Client: The surface this minibinder covers on its target, a DUF4174 domain-containing protein, combines a loop tryptophan with a helix bearing proline, methionine and charged side chains.

The target sequence is: MEIPAPPLLDQYQWKNRLLLLYAPDEEDESYRNQSRELQKQERGLQQRDLLTFHIFGDKIVLPDGKILGQTDARDLRQHYVIPPKETAILLIGKDGGEKLRSRDLLTTERLFQTIDAMPMRRQEMREQE

The starting binder is: MEFTEEEIKEMEKVLKKADKKINGMSKKDRKNFLKQAQKAWKAGKPGEREKALEDFLKEVLDV

Modelled complex:
């Protein structure tokens, strides 16, 4: 699974896990539900070095709120094979590899359980002892 | 990060299982990967470090 990160995401490799929340637009109900679920546990996301990107047909909203346009959105969708009219969430590990993709609501409990079972996460938790 | 000669030999033994994938990386990616592999090794308890590195390889390289 050695897939190089797209240039936009290179800076995060080996530093952050990434959540790519994608939808046709901001009004999609499944997208809004998923976004609200993530907002419930912002500290848990931070503890696991997670950053969230919002990917729409015409733009990307970066974790810091900066917006990138249509060309960057298209490039990212092509790299991760993101269907243009689908709403889903994608977990990218610190190695840059896809770890989980779900079209159903991904609860923070399941997200954290998935991450916490990963060897790198277990190592991080042991280093805190 | 400082390792004994025995530790280096042990790490190299485990990493040899993934030689083809590691040698296929760019120089930059290989340097970064090996740094992370060393951290994974050291995070293991003595006697469990070979397993810790093997788990890391499964997560990152699927080997």
């Amino acid at each position: 699974m050695e897939i190089p990160a797209p240039p936009l995401l290179d800076q995060y490799q080996w530093k952050n896990r990434l959540l790519l929340l994608y939808a046709p637009d901001e009004e999609d109900e499944s997208y809004r539900n998923q976004s609200r679920e993530l907002q419930k546990q912002e500290r848990g996301l931070q503890q696991r070095d997670l950053l969230t990107f919002h990917i729409f047909g015409d733009k990307i909203v970066l974790p810091d709120g900066k917006i990138l346009g249509q060309t960057d959105a298209r490039d990212l969708r092509q790299h991760y094979v993101i269907p243009p009219k689908e709403t889903a969430i994608l977990l990218i590990g610190k190695d840059g590899g896809e770890k989980l993709r779900s079209r159903d609501l991904l609860t923070t409990e399941r997200l954290f359980q998935t991450i916490d079972a990963m060897p790198m996460r277990r190592q991080e938790m042991r280093e805190q002892e | 990060m400082e390792f004994t000669e025995e530790e280096i030999k042990e790490m190299e033994k485990v990493l040899k299982k993934a030689d083809k994938k590691i040698n296929g990386m760019s120089k930059k990616d290989r340097k970064n990967f090996l740094k992370q592999a060393q951290k994974a090794w050291k995070a293991g308890k003595p006697g469990e470090r070979e397993k810790a590195l093997e788990d890391f390889l499964k997560e990152v390289l699927d080997v």

Consultant: On the binder's second helix, Gln36 rests against target Trp14, and Ala43 meets target Gln123 and Arg126. On its third, Phe56 and Val60 also touch Trp14, while Asp55 and Glu59 lie against target Pro119. Every structure and binding outcome here is a prediction, with no measurement behind it. We'll compare each mutant with the parent, meaning the best design so far.

Client: Could you tell me whether Gln36Met, Asp55Val and Phe56Tyr together improve predicted affinity? In the parent, Gln36 touches target Trp14, Asp55 meets Pro119 and forms a salt bridge with target Arg122, and Phe56 lies against target Trp14 and Met120.

Consultant: No, predicted affinity drops sharply, so the parent stays. The mutant has no reliable bound position. Losing the salt bridge or pushing a hydroxyl into a nonpolar contact might contribute, but the mutations can't be judged separately.

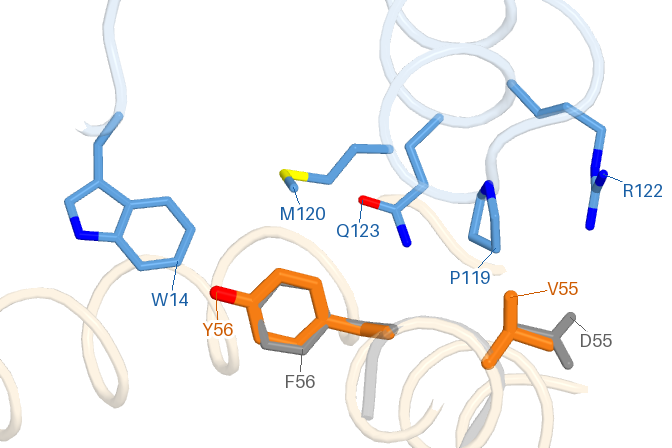
Phe56Tyr and Asp55Val are laid onto the parent's pose near target Trp14, Pro119, Met120 and Arg122, with old side chains gray, new ones orange and target residues blue. The close-ups each come from a single predicted structure, whose polar contacts are dashed; the text counts only contacts that most of the models share.

Client: Take Asp55Glu alone, changing the partner of Pro119 and Arg122. Is it expected to bind more poorly, as my colleague guesses, or not?

Consultant: It is predicted to bind more poorly and is set aside. No dependable pose emerges. The charge is preserved, so the extra length may be awkward in this particular parent.

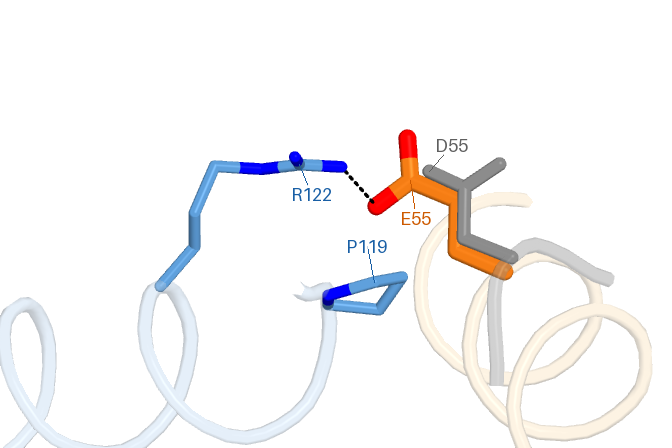
Asp55Glu is shown beside target Pro119 and Arg122.

Client: Binder Gly44 sits in a loop and just grazes target Arg126. Does Gly44Ala do anything to modelled binding at all?

Consultant: Yes, it weakens predicted binding, and the placement becomes uncertain. Glycine allows backbone angles that alanine resists, which this loop may need. Gly44 stays.

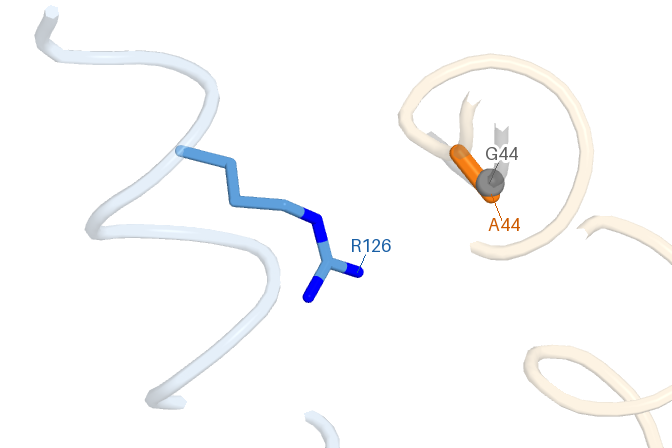
Gly44Ala is shown beside target Arg126.

Client: Lys39Arg changes a second-helix residue that only brushes target Glu127. Is the target predicted to be bound more or less tightly?

Consultant: More tightly, by prediction, and this becomes the parent. Arg39 forms a salt bridge with Glu127, probably because its longer side chain and broad charged tip reach the carboxylate more easily. Binder Lys21 also gains contact with target Met1, and binder Asn32 with Trp14.

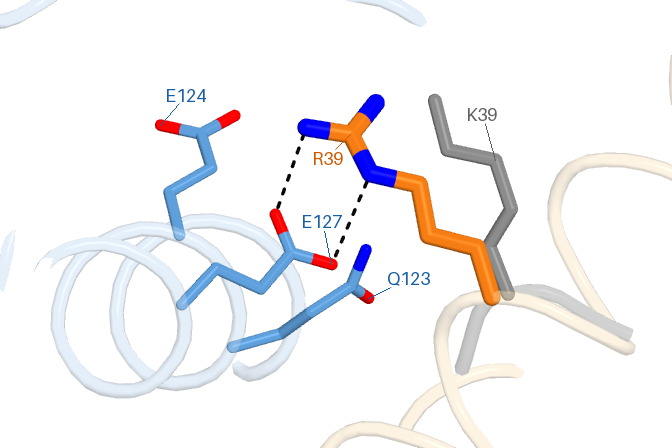
Lys39Arg is shown with target Gln123, Glu124 and Glu127.

Client: Briefly: Lys21Arg, at that first-helix contact with Met1, and binding?

Consultant: It impairs predicted binding, so lysine stays. Arginine hardly reaches Met1, though that small loss may not be the whole explanation.

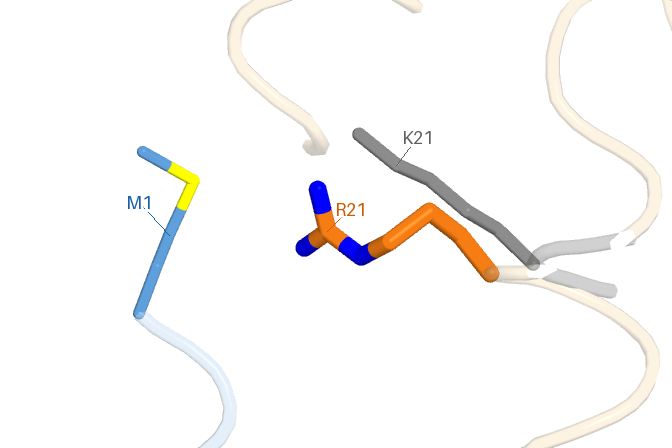
Lys21Arg is shown beside target Met1.

Client: Binder Glu59 lies against Pro119 and Met120, hydrogen-bonds to the Met120 backbone, and uses its own backbone to bond with target Lys99. How would Glu59Gln change engagement?

Consultant: It greatly weakens modelled engagement and is dropped. There is no trustworthy pose to inspect. Glutamine has nearly the same shape but no charge, which suggests the carboxylate matters, perhaps as a stronger acceptor for the backbone NH near the start of the target helix.

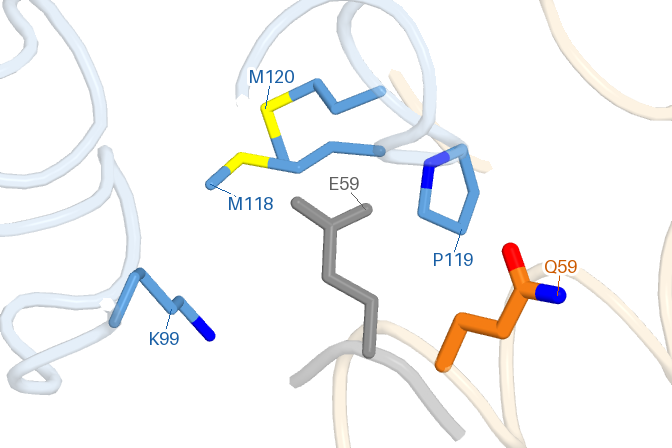
Glu59Gln is shown with target Lys99, Met118, Pro119 and Met120.

Client: Could you tell me whether Asp29Asn, Asn32Gly and Gln36Trp improve computed affinity? All are on the second helix, where Asp29 skims target Gln13 and the other two touch Trp14.

Consultant: Yes, predicted affinity improves, and all three carry forward. Trp36 hydrogen-bonds to the Trp14 backbone and nestles among target Trp14, Lys94, Met120 and Glu124. Asn29 hydrogen-bonds to Gln13 and Trp14, Gly32 scarcely meets Trp14, and Lys21 leaves Met1. The broad indole plausibly fills space that glutamine cannot, though this mutant doesn't isolate its share.

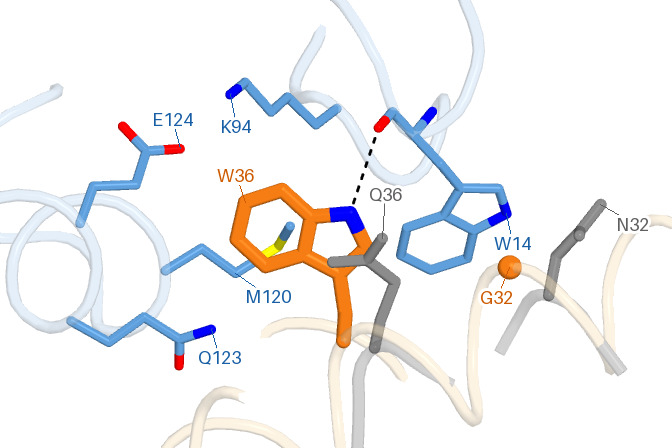
Gln36Trp and Asn32Gly are shown with target Trp14, Lys94, Met120 and Glu124.

Client: Now Ala43Ser with Asp55Ala. In this parent, Ala43 only grazes target Gln123, Arg126 and Glu127, and Asp55 simply rests on Pro119. Is modelled binding poorer, as my colleague guesses, or not?

Consultant: No, it is predicted to be stronger, and both mutations are kept. Ser43 hydrogen-bonds to Arg126 through its backbone and side chain, while Ala55 maintains the Pro119 contact. The small hydroxyl seems to suit the arginine, but either mutation could contribute.

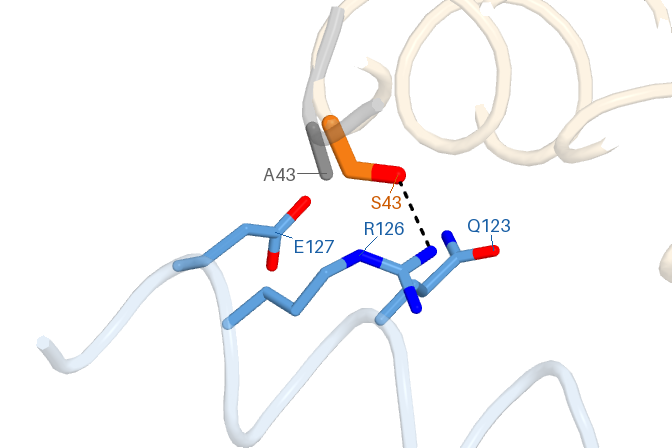
Ala43Ser is shown with target Gln123, Arg126 and Glu127.

Client: Does Ala55Glu, at that Pro119 contact, do anything to computed binding?

Consultant: Not really, the prediction is about neutral, and alanine stays. Glutamate touches Pro119 too, with no salt bridge. Since it is unfavorable in the starting design, its effect seems to depend on the surrounding interface and on what it replaces.

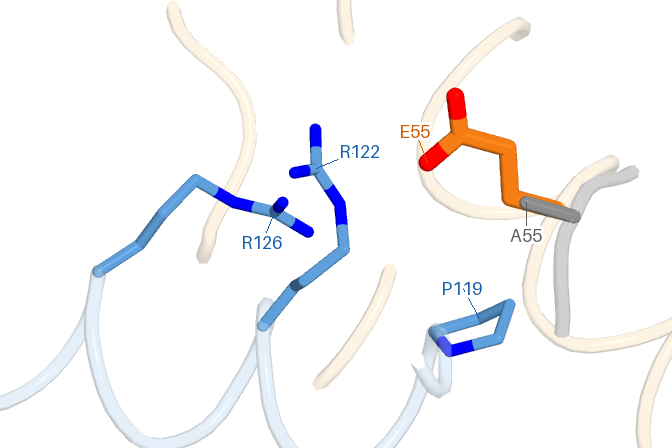
Ala55Glu is shown with target Pro119, Arg122 and Arg126.

Client: Ser43Asn replaces the serine bonded to Arg126. Is the target expected to be held more or less tightly?

Consultant: Less tightly, as computed, so serine remains. Asn43 merely brushes Glu127, and the binder shifts. Its Ala52 and Lys58 meet Gln123 and Pro119 respectively, but Asn29 loses its bonds to Gln13 and Trp14, and binder Phe33 comes off Trp14. The larger amide may not fit where the hydroxyl does.

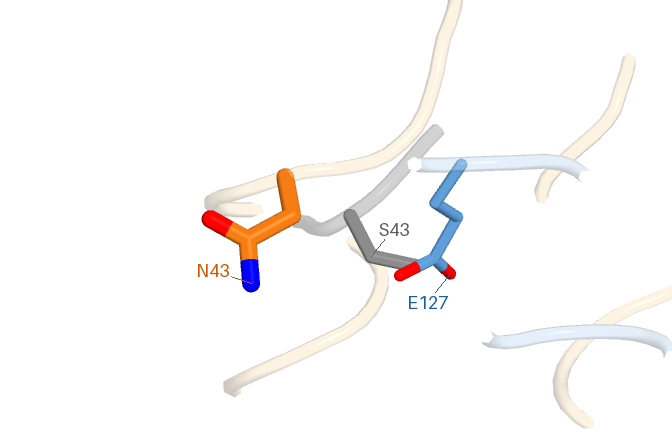
Ser43Asn is shown near target Glu127, with the parent laid onto the new pose.

Client: Binder Trp36 bonds to the Trp14 backbone and touches Trp14, Lys94, Met120, Gln123 and Glu124. Briefly: Trp36Leu and binding?

Consultant: It severely impairs predicted binding, so tryptophan stays. Leucine keeps only the packing against Trp14 and Met120. Binder Asn29, Ser43 and Phe56 also lose interactions, and Arg39 approaches the like-charged Lys94, although Ala52 gains a backbone bond to Gln123. Being hydrophobic is apparently insufficient without the indole's breadth and hydrogen-bond donor.

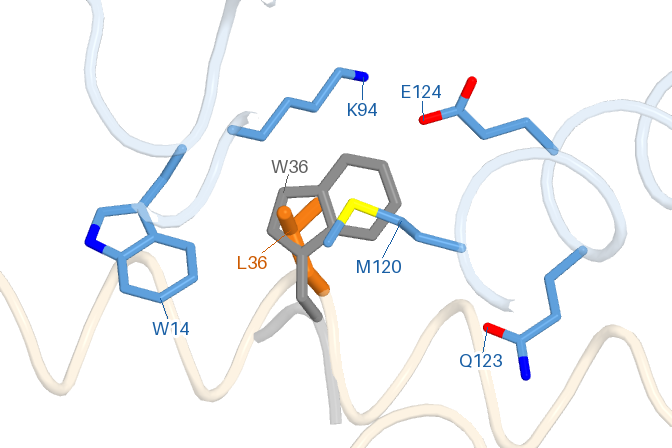
Trp36Leu is shown with target Trp14, Lys94, Met120, Gln123 and Glu124.

Client: How would Phe33Ile, Ala55Glu and Glu59Met change engagement? Phe33, on the second helix, touches Trp14, Ala55 touches Pro119, and Glu59 engages Lys99, Pro119 and Met120.

Consultant: They greatly weaken predicted engagement, and the parent stands. Ile33 still meets Trp14, but Glu55 has no lasting contact and Met59 retains only Pro119. Ser43 lets go of Arg126. Asn29 trades its Trp14 hydrogen bond for packing and bonds to target Glu2, while binder Lys28 bonds to Gln13. Losing the Glu59 carboxylate is a plausible cause, given Glu59Gln, but it isn't isolated here.

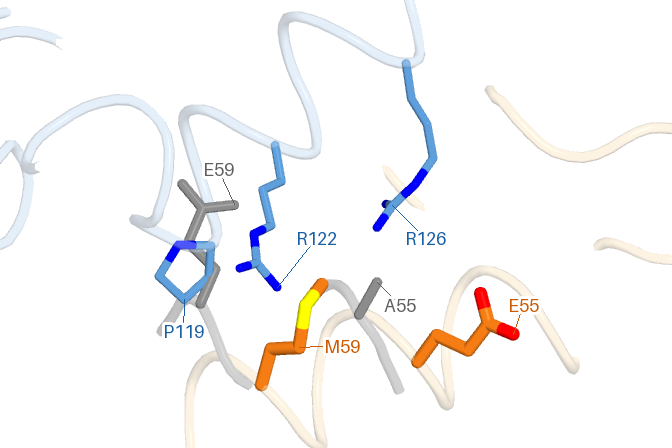
Glu59Met and Ala55Glu are shown near target Pro119, Arg122 and Arg126, with the parent laid onto the new pose.

Client: Binder Lys21 now has no stable contact with the target. Could you tell me whether Lys21Leu improves predicted affinity?

Consultant: No, computed affinity falls steeply, so lysine is retained. Leucine makes no stable contact either. Ser43 loses its backbone bond to Arg126, and Asn29 gains a bond to Glu2, but these changes don't explain so large a drop.

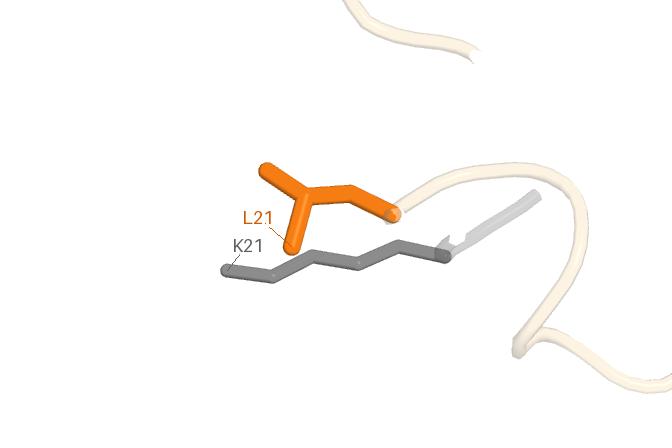
Lys21Leu is shown with the parent laid onto the new pose and no target residue close enough to draw.

Client: Consider Glu12Ala, Ala55Glu and Val63Leu. Ala55 touches Pro119, while Glu12 in the first helix and Val63 at the binder's tail have no steady target partner. Is predicted binding poorer, as my colleague guesses, or not?

Consultant: No, it is expected to be stronger, and this becomes the parent. Glu55 keeps Pro119 and forms a salt bridge with Arg122, and Glu59 gains one with Lys99. Ala12 and Leu63 still have no steady partner. The charge pairs may help, but Ala55Glu alone is neutral, so the gain appears to need at least one of the other mutations.

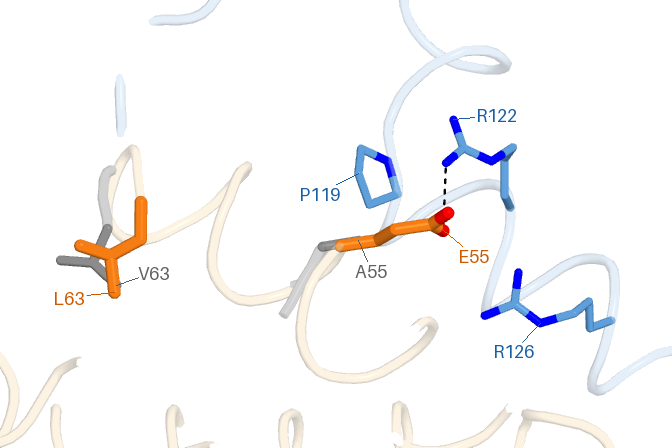
Ala55Glu and Val63Leu are shown with target Pro119, Arg122 and Arg126.

Client: Do Gly24Lys and Lys58Glu, on the first and third helices, do anything to modelled binding? Neither old residue consistently touches the target.

Consultant: Not really, predicted binding is about the same, and the parent is unchanged. Neither new side chain finds a lasting target contact, which probably explains the tolerance.

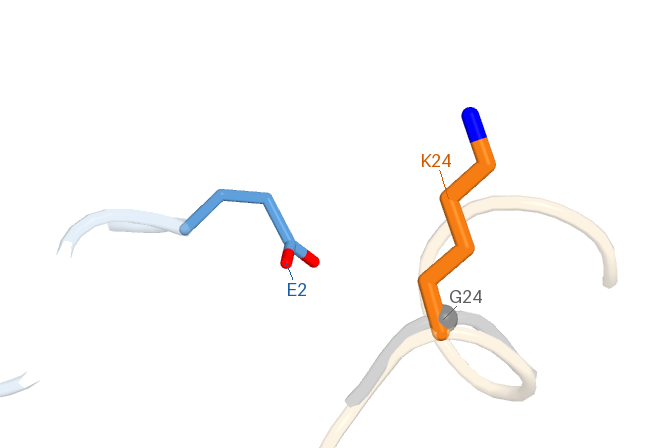
Gly24Lys is shown near target Glu2.

Client: With Gly32Glu and Trp36His, is the target expected to be bound more or less tightly? Gly32 grazes Trp14, while Trp36 bonds to its backbone and lies among Trp14, Lys94, Met120, Gln123 and Glu124.

Consultant: Far less tightly in the prediction, so neither is kept. Glu32 rests against Trp14, and His36 reaches only Trp14 and Met120, without the backbone bond. Ser43's side-chain bond to Arg126 and Glu59's salt bridge also disappear. The resemblance to Trp36Leu suggests histidine is too small, though Glu32 may share responsibility.

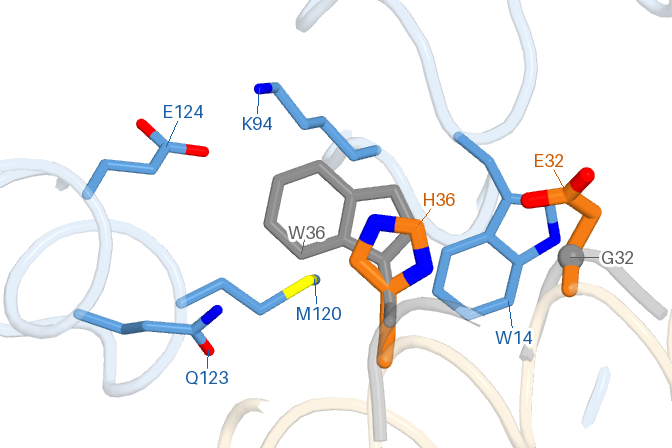
Trp36His and Gly32Glu are shown with target Trp14, Lys94, Met120, Gln123 and Glu124.

Client: Which design comes out best overall?

Consultant: The one carrying Glu12Ala, Asp29Asn, Asn32Gly, Gln36Trp, Lys39Arg, Ala43Ser, Asp55Glu and Val63Leu. It is predicted to bind far better than the start, with a confidently modelled interface.

Its sequence is: MEFTEEEIKEMAKVLKKADKKINGMSKKNRKGFLKWAQRAWKSGKPGEREKALEEFLKEVLDL

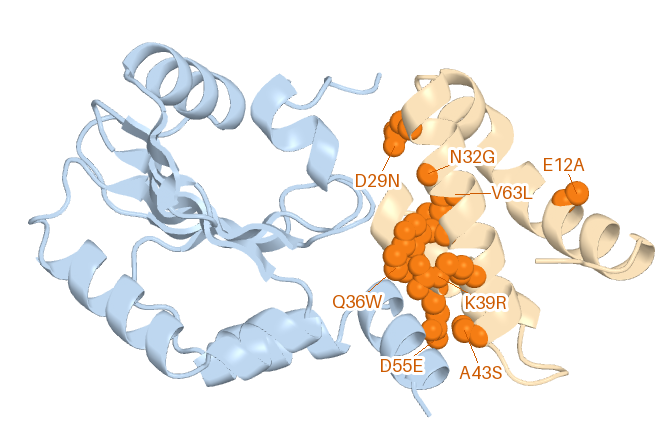
The whole final complex is shown with the target pale blue, the binder pale orange and the side chains that differ from the start as orange spheres.

Client: So what does this target want from a binder?

Consultant: The predictions favor a large aromatic hydrogen-bond donor at binder position 36, with tryptophan spanning target Trp14, Lys94 and the helix around Met120. They also favor glutamate at 59, meeting the Met120 backbone and Lys99. Binder Phe33, Phe56 and Val60 add nonpolar packing around Trp14, and Asn29 bonds to target Glu2, Gln13 and Trp14, though none of those binder positions is varied alone.

Along the target helix, the predictions favor arginine at 39 for Glu127 and a small polar serine at 43 for Arg126. Glutamate at 55 can pair with Arg122, but its value depends on the rest of the design. The predictions argue against shrinking Trp36, neutralizing Glu59, enlarging Ser43 or Gly44, and swapping Lys21 for arginine or leucine, even though that lysine ends up with no steady target contact.